Minibinder design against a Massilia heavy-metal-associated domain

The target was a heavy-metal-associated domain-containing protein from Massilia.

Target sequence: MIHQNLQLAGVLDAAGVAKITKALRAIDGVAEAVASDGASRVGIVYDSDSTSAQEIAAVLERAGYPLHDKPKSGGGCCGACGGSGH

Starting binder sequence: SPLSPREMAALFLRVLARFLRAKRRGLSRRELRMWKRRLSRFLPFFVRNARRYADLFFHYNDAMQYINRRLAQ

Predicted structure:
Amino acid sequence: MIHQNLQLAGVLDAAGVAKITKALRAIDGVAEAVASDGASRVGIVYDSDSTSAQEIAAVLERAGYPLHDKPKSGGGCCGACGGSGH
Amino acid sequence: SPLSPREMAALFLRVLARFLRAKRRGLSRRELRMWKRRLSRFLPFFVRNARRYADLFFHYNDAMQYINRRLAQ
Repeated sequence: MIHQNLQLAGVLDAAGVAKITKALRAIDGVAEAVASDGASRVGIVYDSDSTSAQEIAAVLERAGYPLHDKPKSGGGCCGACGGSGH
Repeated sequence: SPLSPREMAALFLRVLARFLRAKRRGLSRRELRMWKRRLSRFLPFFVRNARRYADLFFHYNDAMQYINRRLAQ
């Protein structure tokens, strides 16, 4: 299990807390996700075999609460998914 | 009878305080494994109660992240 406190680019309100905790808890492999109104961080515990830091970052970005420091993408992964000739 | 959430939170704070004191003095790999076992026992409590005890959950994650990083070295 990966234990991580993630820094968001912005500050959460109550609606943001409800939105991102619901979205993160819906990810297969997330055991818990917690945020607080007025804070800019999220605590998460997840199974790295079921999800990834990249998936969590993508969910947060789609919810409108991107991470301050996004995890690096694996450029030039095995196969065509990377695309750009990294 | 099992401990109430309030009693579990108080117990966690005592265990966390002992861990942080030990960390200041330096931790061997054996001690890191011992503290990992002690602290990881609180994960079920946080799965059920982290919304109410968010600040404690953040401290729990910091401690576990430190331990796991040290053990991976």

All structures and binding outcomes described here were predicted by computer, and none was measured.

The first candidate carried F46Y/F58H/D62E, and its predicted hold on the target was far looser than that of the starting design. The binder's Phe58 had rested against target Asn5, Arg41, Val42 and Gly43, while its Asp62 hydrogen-bonded to that asparagine and its Phe46 grazed target Glu32. The mutant could not be placed reliably, so the share of each mutation was unclear. The starting design remained the current lead.

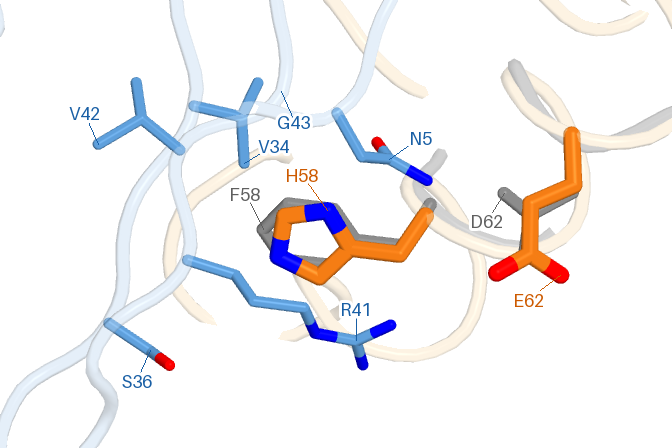
F58H/D62E near target Asn5, Arg41, Val42 and Gly43, with old side chains in gray, new ones in orange and target residues in blue. The close-ups each come from a single predicted structure, whose polar contacts are dashed; a bond that most other predictions lack is treated as absent in the text.

Relative to the current lead, W35Y was predicted to bind better. Neither tryptophan nor the smaller tyrosine at this position in the binder's second helix made lasting contact with the target, so the contacts did not explain the gain. The mutation was carried forward.

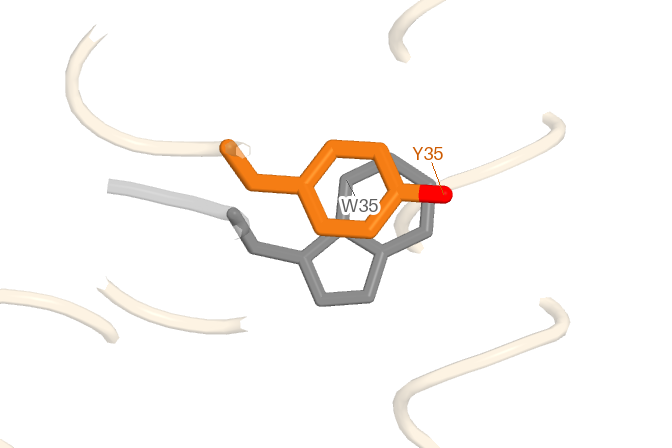
W35Y on the binder, with no target residue near enough to be drawn.

Under F58W/M64Y, predicted affinity fell sharply. The binder's Trp58 kept the backbone hydrogen bond to target Asn5 and still lay against Asn5 and Arg41, but met Ala35 and Ser36 in a target loop instead of Val42 and Gly43 in a strand. Binder Tyr64 leaned on target His3, as methionine had. The larger indole may have fitted the strand surface poorly, although it was not tested alone.

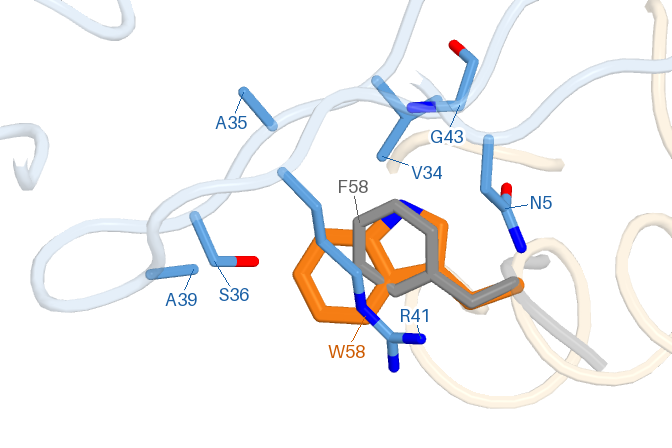
F58W with target Asn5, Ala35, Ser36, Arg41 and Gly43.

A54N/F58T/D62T greatly weakened predicted binding and left no dependable bound structure. Binder Ala54 had only brushed target Val34 and Ser36. The short, branched threonines probably could replace neither the broad ring of binder Phe58 nor the hydrogen bond from binder Asp62 to target Asn5.

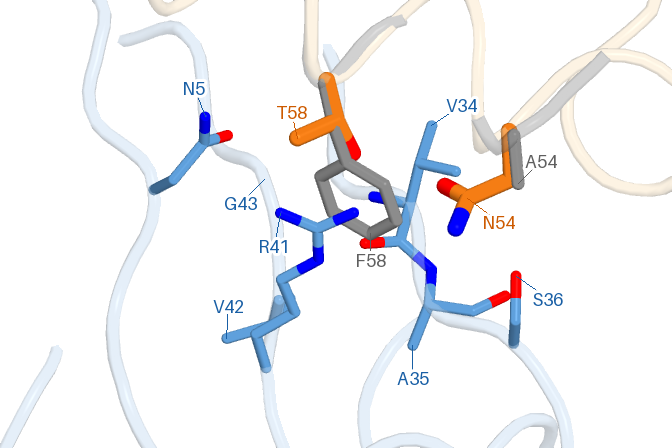
F58T/A54N laid onto the earlier design's pose, with target Asn5, Val34, Ser36 and Arg41.

Swapping in L43R made for a weaker binder in the prediction. Binder Leu43 had made a hydrophobic contact with target Val45, whereas arginine only skimmed target His3 and Glu32. With no salt bridge formed, the charged side chain apparently offered nothing here to offset the lost packing.

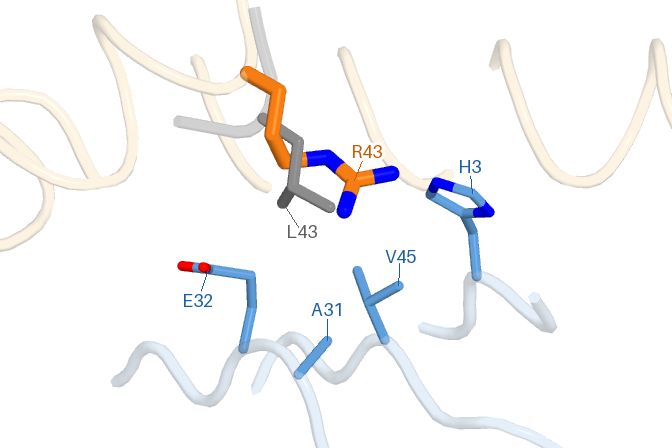
L43R with target His3, Ala31, Glu32 and Val45.

The next change was L43M/N61S/M64H, and the modelled hold became far looser, with no reliable placement on the target. Binder Asn61 had hydrogen-bonded to target Asn5 and to the backbone of target Gln4 and Ile44. Serine was probably too short to bridge these partners, though the accompanying mutations also put the packing on target Val45 and His3 at risk.

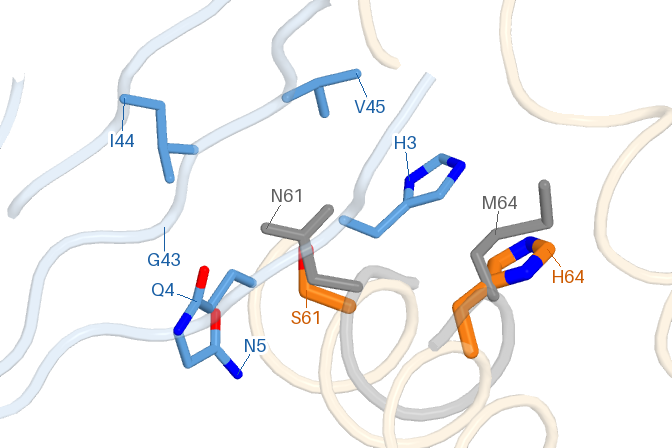
N61S/M64H with target His3, Gln4, Asn5 and Ile44.

Compared with the current lead, A54N/F58E was expected to bind far worse. No trustworthy complex emerged. Glutamate put a charge where the binder's phenyl ring had covered target Val42 and Gly43, plausibly a poor exchange even with target Arg41 nearby. The bulkier residue at binder position 54 may also have contributed.

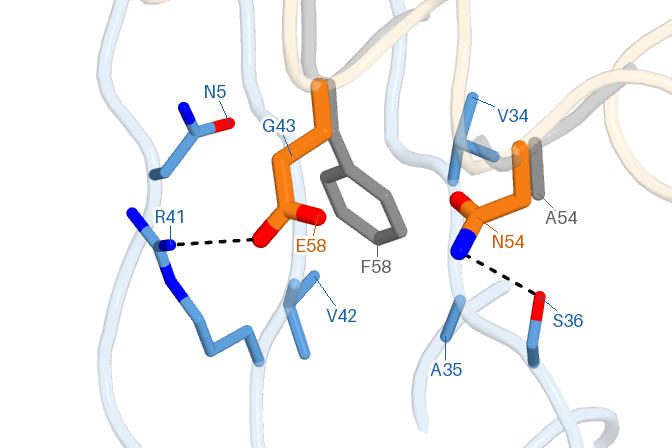
F58E/A54N with target Val34, Ser36, Arg41, Val42 and Gly43.

With L43Y/F58L/N68D, computed affinity moved downward. Binder Leu58 kept its backbone hydrogen bond and packing with target Asn5 but lost target Arg41, Val42 and Gly43. The binder's Tyr43 still met target Val45, and its Asp68 hardly reached target His3. Elsewhere, binder Asp62 gained a salt bridge to target Arg41, while binder Val47 left target Glu32. The new ion pair apparently did not make up for the reduced packing.

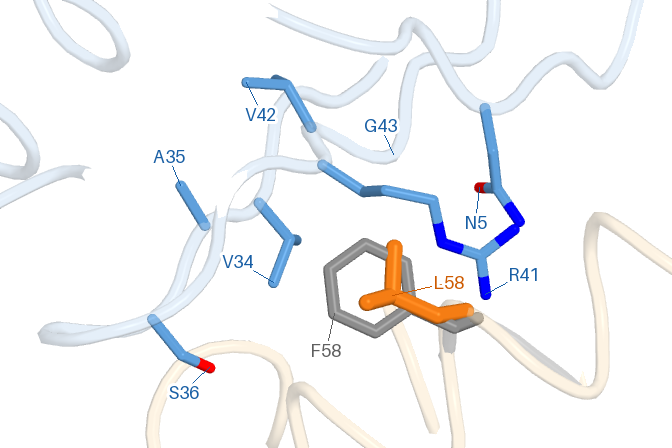
F58L with target Asn5, Arg41, Val42 and Gly43.

P44D/Q65N/R69E weakened modelled binding. Binder positions 44 and 69 had no stable target contact before or after, and shortening Gln65 reduced its faint contact with target His3 and Gln4 to His3 alone. Binder Leu43 also came away from target Val45, perhaps because replacing the neighboring proline altered the local shape of the helix.

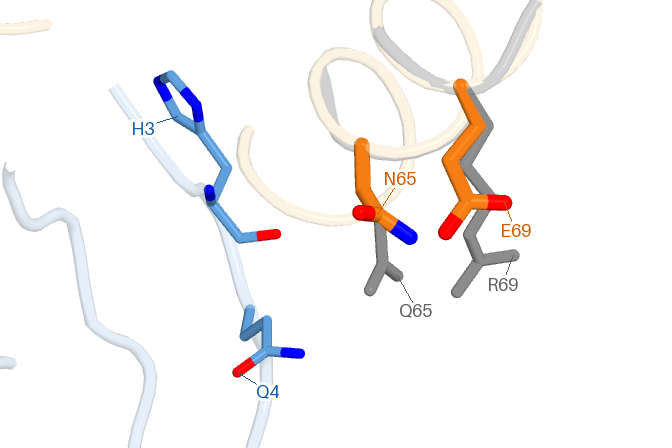
Q65N/R69E with target His3 and Gln4.

Introducing N61Y left a far weaker predicted binder, with no credible bound arrangement. This single mutation removed the amide that had linked target Gln4, Asn5 and Ile44. Asparagine can both donate and accept hydrogen bonds within a small space, and a bulky phenol probably could not reproduce that geometry so close to the target backbone.

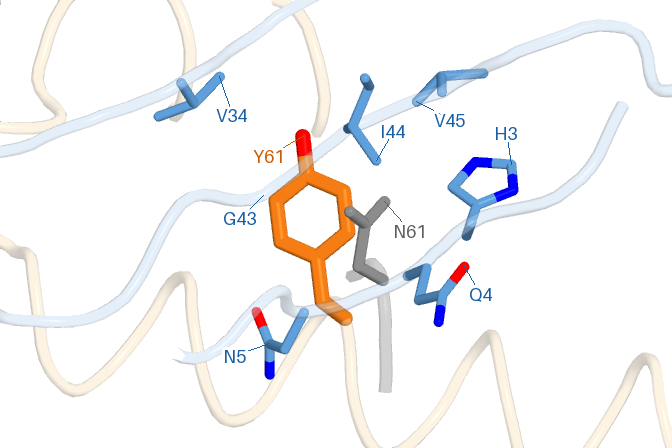
N61Y with target His3, Gln4, Asn5 and Ile44.

The mutation N68F came next, and the predicted grip was much looser. Like asparagine, phenylalanine made only glancing contact with target Met1 and His3, so the ring found little to cover. Farther along the helix, binder Ala50 replaced Val47 against target Glu32, and binder Arg51 came close to the similarly charged target Arg25. That shift may have hurt, but it did not clearly explain so large a loss.

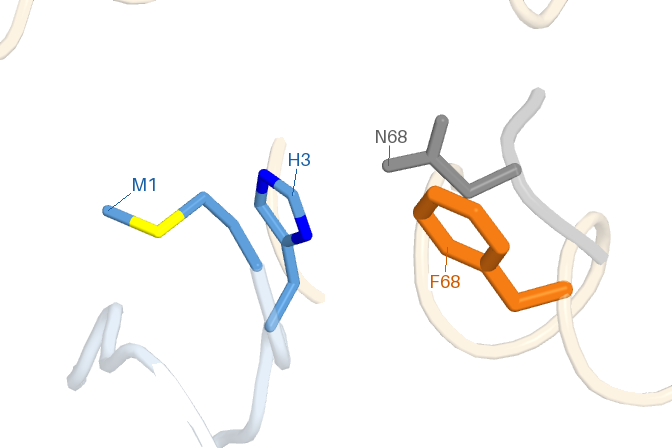
N68F with target Met1 and His3.

Against the current lead, L43M/N61L was predicted to bind far worse, and its position on the target was uncertain. Leucine is close to asparagine in size and shape, but its side chain cannot hydrogen-bond. This suggested that binder position 61 needed polarity as well as fit, although the methionine at position 43 could have shared the blame.

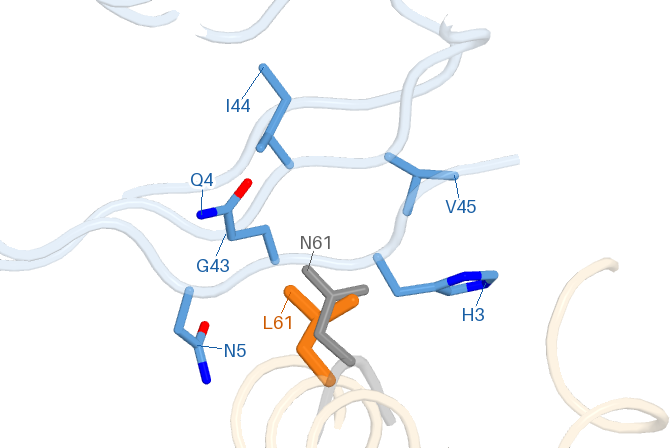
N61L with target Gln4, Asn5, Gly43 and Ile44.

Under V15I/A50S/H59E, predicted affinity moved upward. Binder Ala50 had sat against target Val34, and serine instead used its hydroxyl to hydrogen-bond with target Arg25. Binder positions 15, in the first helix, and 59, in the second, had no persistent target contact in either form. The new bond was a plausible source of the gain, but no candidate isolated it. All three mutations joined W35Y in the current lead.

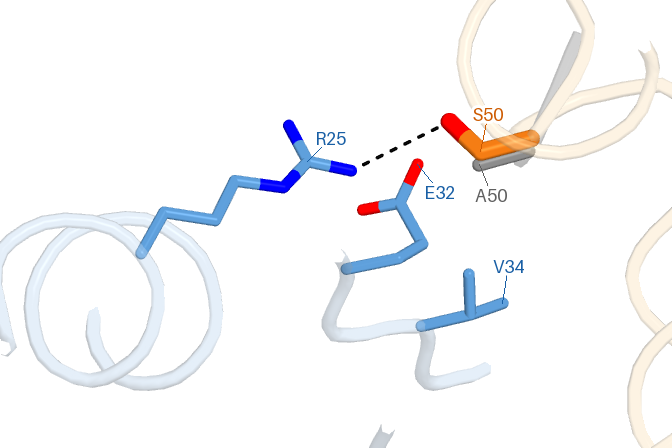
A50S with target Arg25, Glu32 and Val34.

L43R/F46L strengthened predicted binding, and both mutations were kept. Binder Arg43 gave up the leucine's contact with target Val45 but now lay against target Glu32 and formed a salt bridge with it. Binder Phe46 had grazed that glutamate, while Leu46 made no steady contact. Meanwhile, binder Ser50 traded its bond to target Arg25 for packing on Val34, and binder Phe57 lost target Glu32 and Val45. Since L43R alone had fared worse, the smaller Leu46 may have cleared a path for arginine, though the lead had also acquired V15I/A50S/H59E in between.

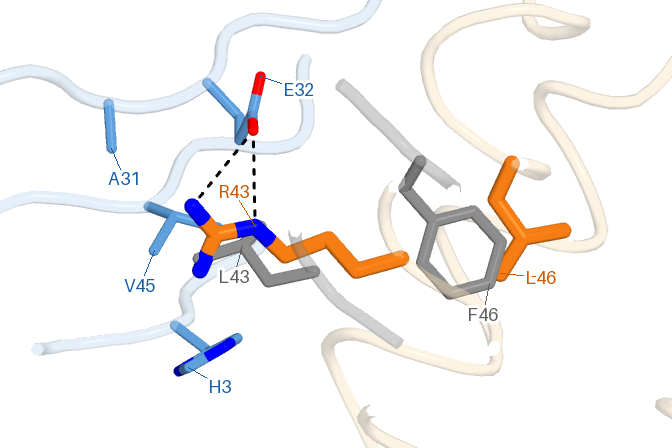
L43R/F46L with target His3, Ala31, Glu32 and Val45.

Swapping in F58P/N61D gave a much weaker computed binder that could not be positioned with confidence. Proline removed the aromatic ring and probably distorted the binder's helix where its backbone bonded to target Asn5. Aspartate kept the shape of binder Asn61 but lacked the amide that donates hydrogen bonds. Either change could have been costly.

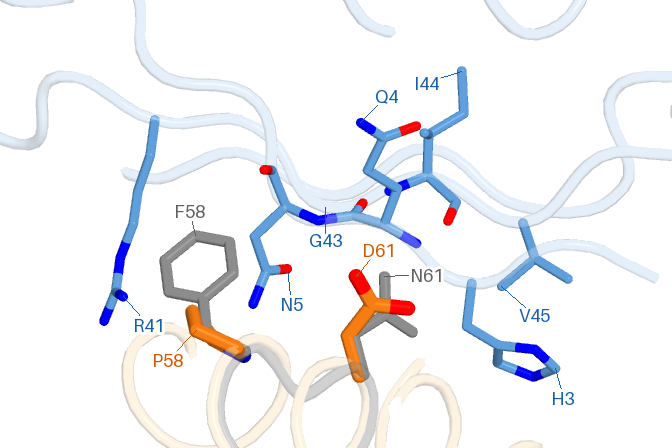
F58P/N61D laid onto the earlier design's pose, with target Gln4, Asn5, Arg41 and Ile44.

With the change F58L/Q65L, the predicted hold was looser. Binder Leu58 retained target Asn5 but lost Arg41, Val42 and Gly43. In the current lead, binder Gln65 hydrogen-bonded to the backbone of target His3, a residue that the nonpolar leucine scarcely reached. A salt bridge between binder Asp62 and target Arg41 appeared again without rescuing the candidate.

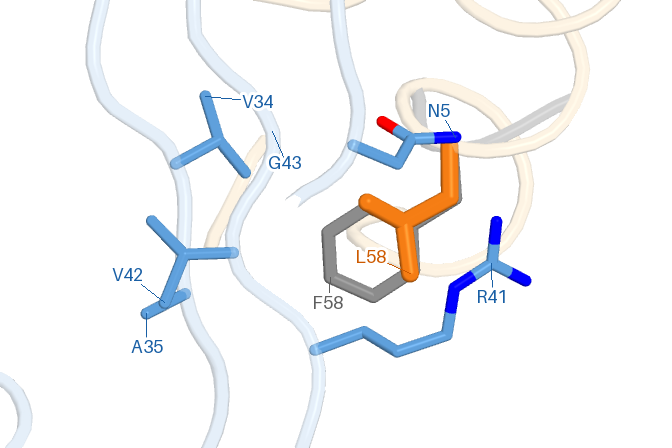
F58L with target Asn5, Val34, Arg41, Val42 and Gly43.

Relative to the current lead, F58L alone was expected to bind worse. Leucine preserved the backbone bond to target Asn5 and touched Asn5 and Arg41, and binder Asp62 again paired with that arginine. Contact with target Val42 and Gly43 was lost, suggesting that a flat ring covered this stretch of strand better than a branched side chain did.

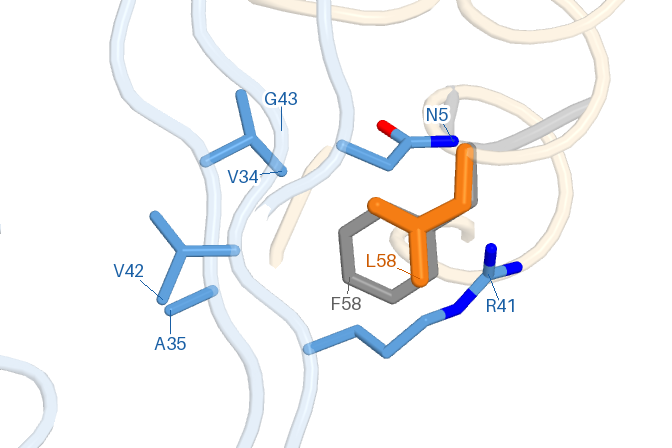
F58L beside target Asn5, Arg41, Val42 and Gly43.

Under R43W/S50Y/Q65L, modelled affinity dropped steeply. Binder Trp43 lay against target Glu32 and Val45 but could form no salt bridge, and binder Tyr50 stayed on target Val34. Target His3 lost its hydrogen bonds from both Gln65 and Tyr60 of the binder. Added packing, from binder Phe57 on target Glu32 and binder Asn61 on target Gln4, seemed a poor substitute for these polar contacts.

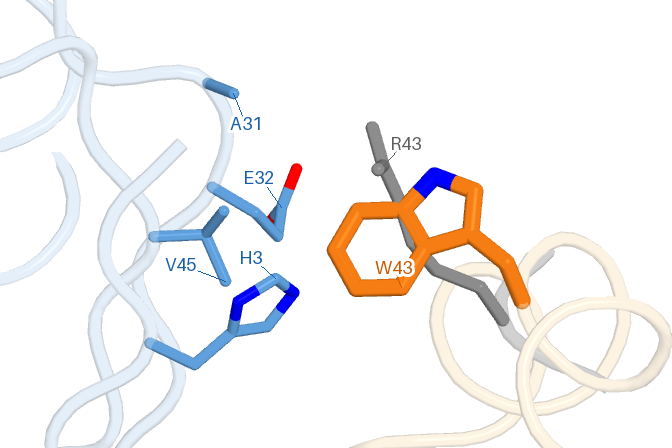
R43W with target His3, Ala31, Glu32 and Val45.

The best design overall carried V15I/W35Y/L43R/F46L/A50S/H59E. It was predicted to bind far better than the starting design, with a confidently modelled interface.

Final binder sequence: SPLSPREMAALFLRILARFLRAKRRGLSRRELRMYKRRLSRFRPFLVRNSRRYADLFFEYNDAMQYINRRLAQ

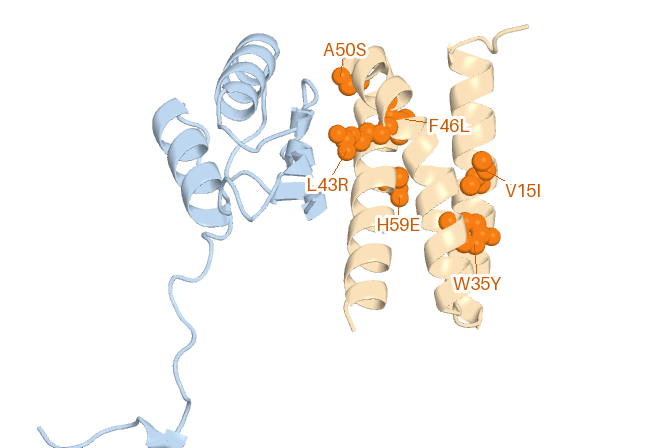
The final complex, with the target in pale blue, the binder in pale orange and side chains that differ from the start as orange spheres.

The predictions favored a binder whose second helix lay on the target's strands, anchored by Phe58 and Asn61. Position 58 did best with a phenyl ring over target Asn5, Arg41, Val42 and Gly43, and position 61 with a small amide bonding to target Gln4, Asn5 and Ile44. Every candidate that replaced either fared worse, including the single mutants F58L and N61Y. Around these anchors, the binder's Tyr60, Met64 and Gln65 held target His3 through hydrogen bonds and packing, its Asp62 bonded to target Asn5, and its Phe57 and small Ser50 covered target Val34.

At the other end of the interface, binder Val47 and Arg43 met target Glu32. Arginine was favored only in the setting where it formed a salt bridge, which included leucine at binder position 46. The predictions argued against changing either anchor, placing phenylalanine at binder position 68, or trading the salt bridge and the hydrogen bonds to target His3 for hydrophobic bulk.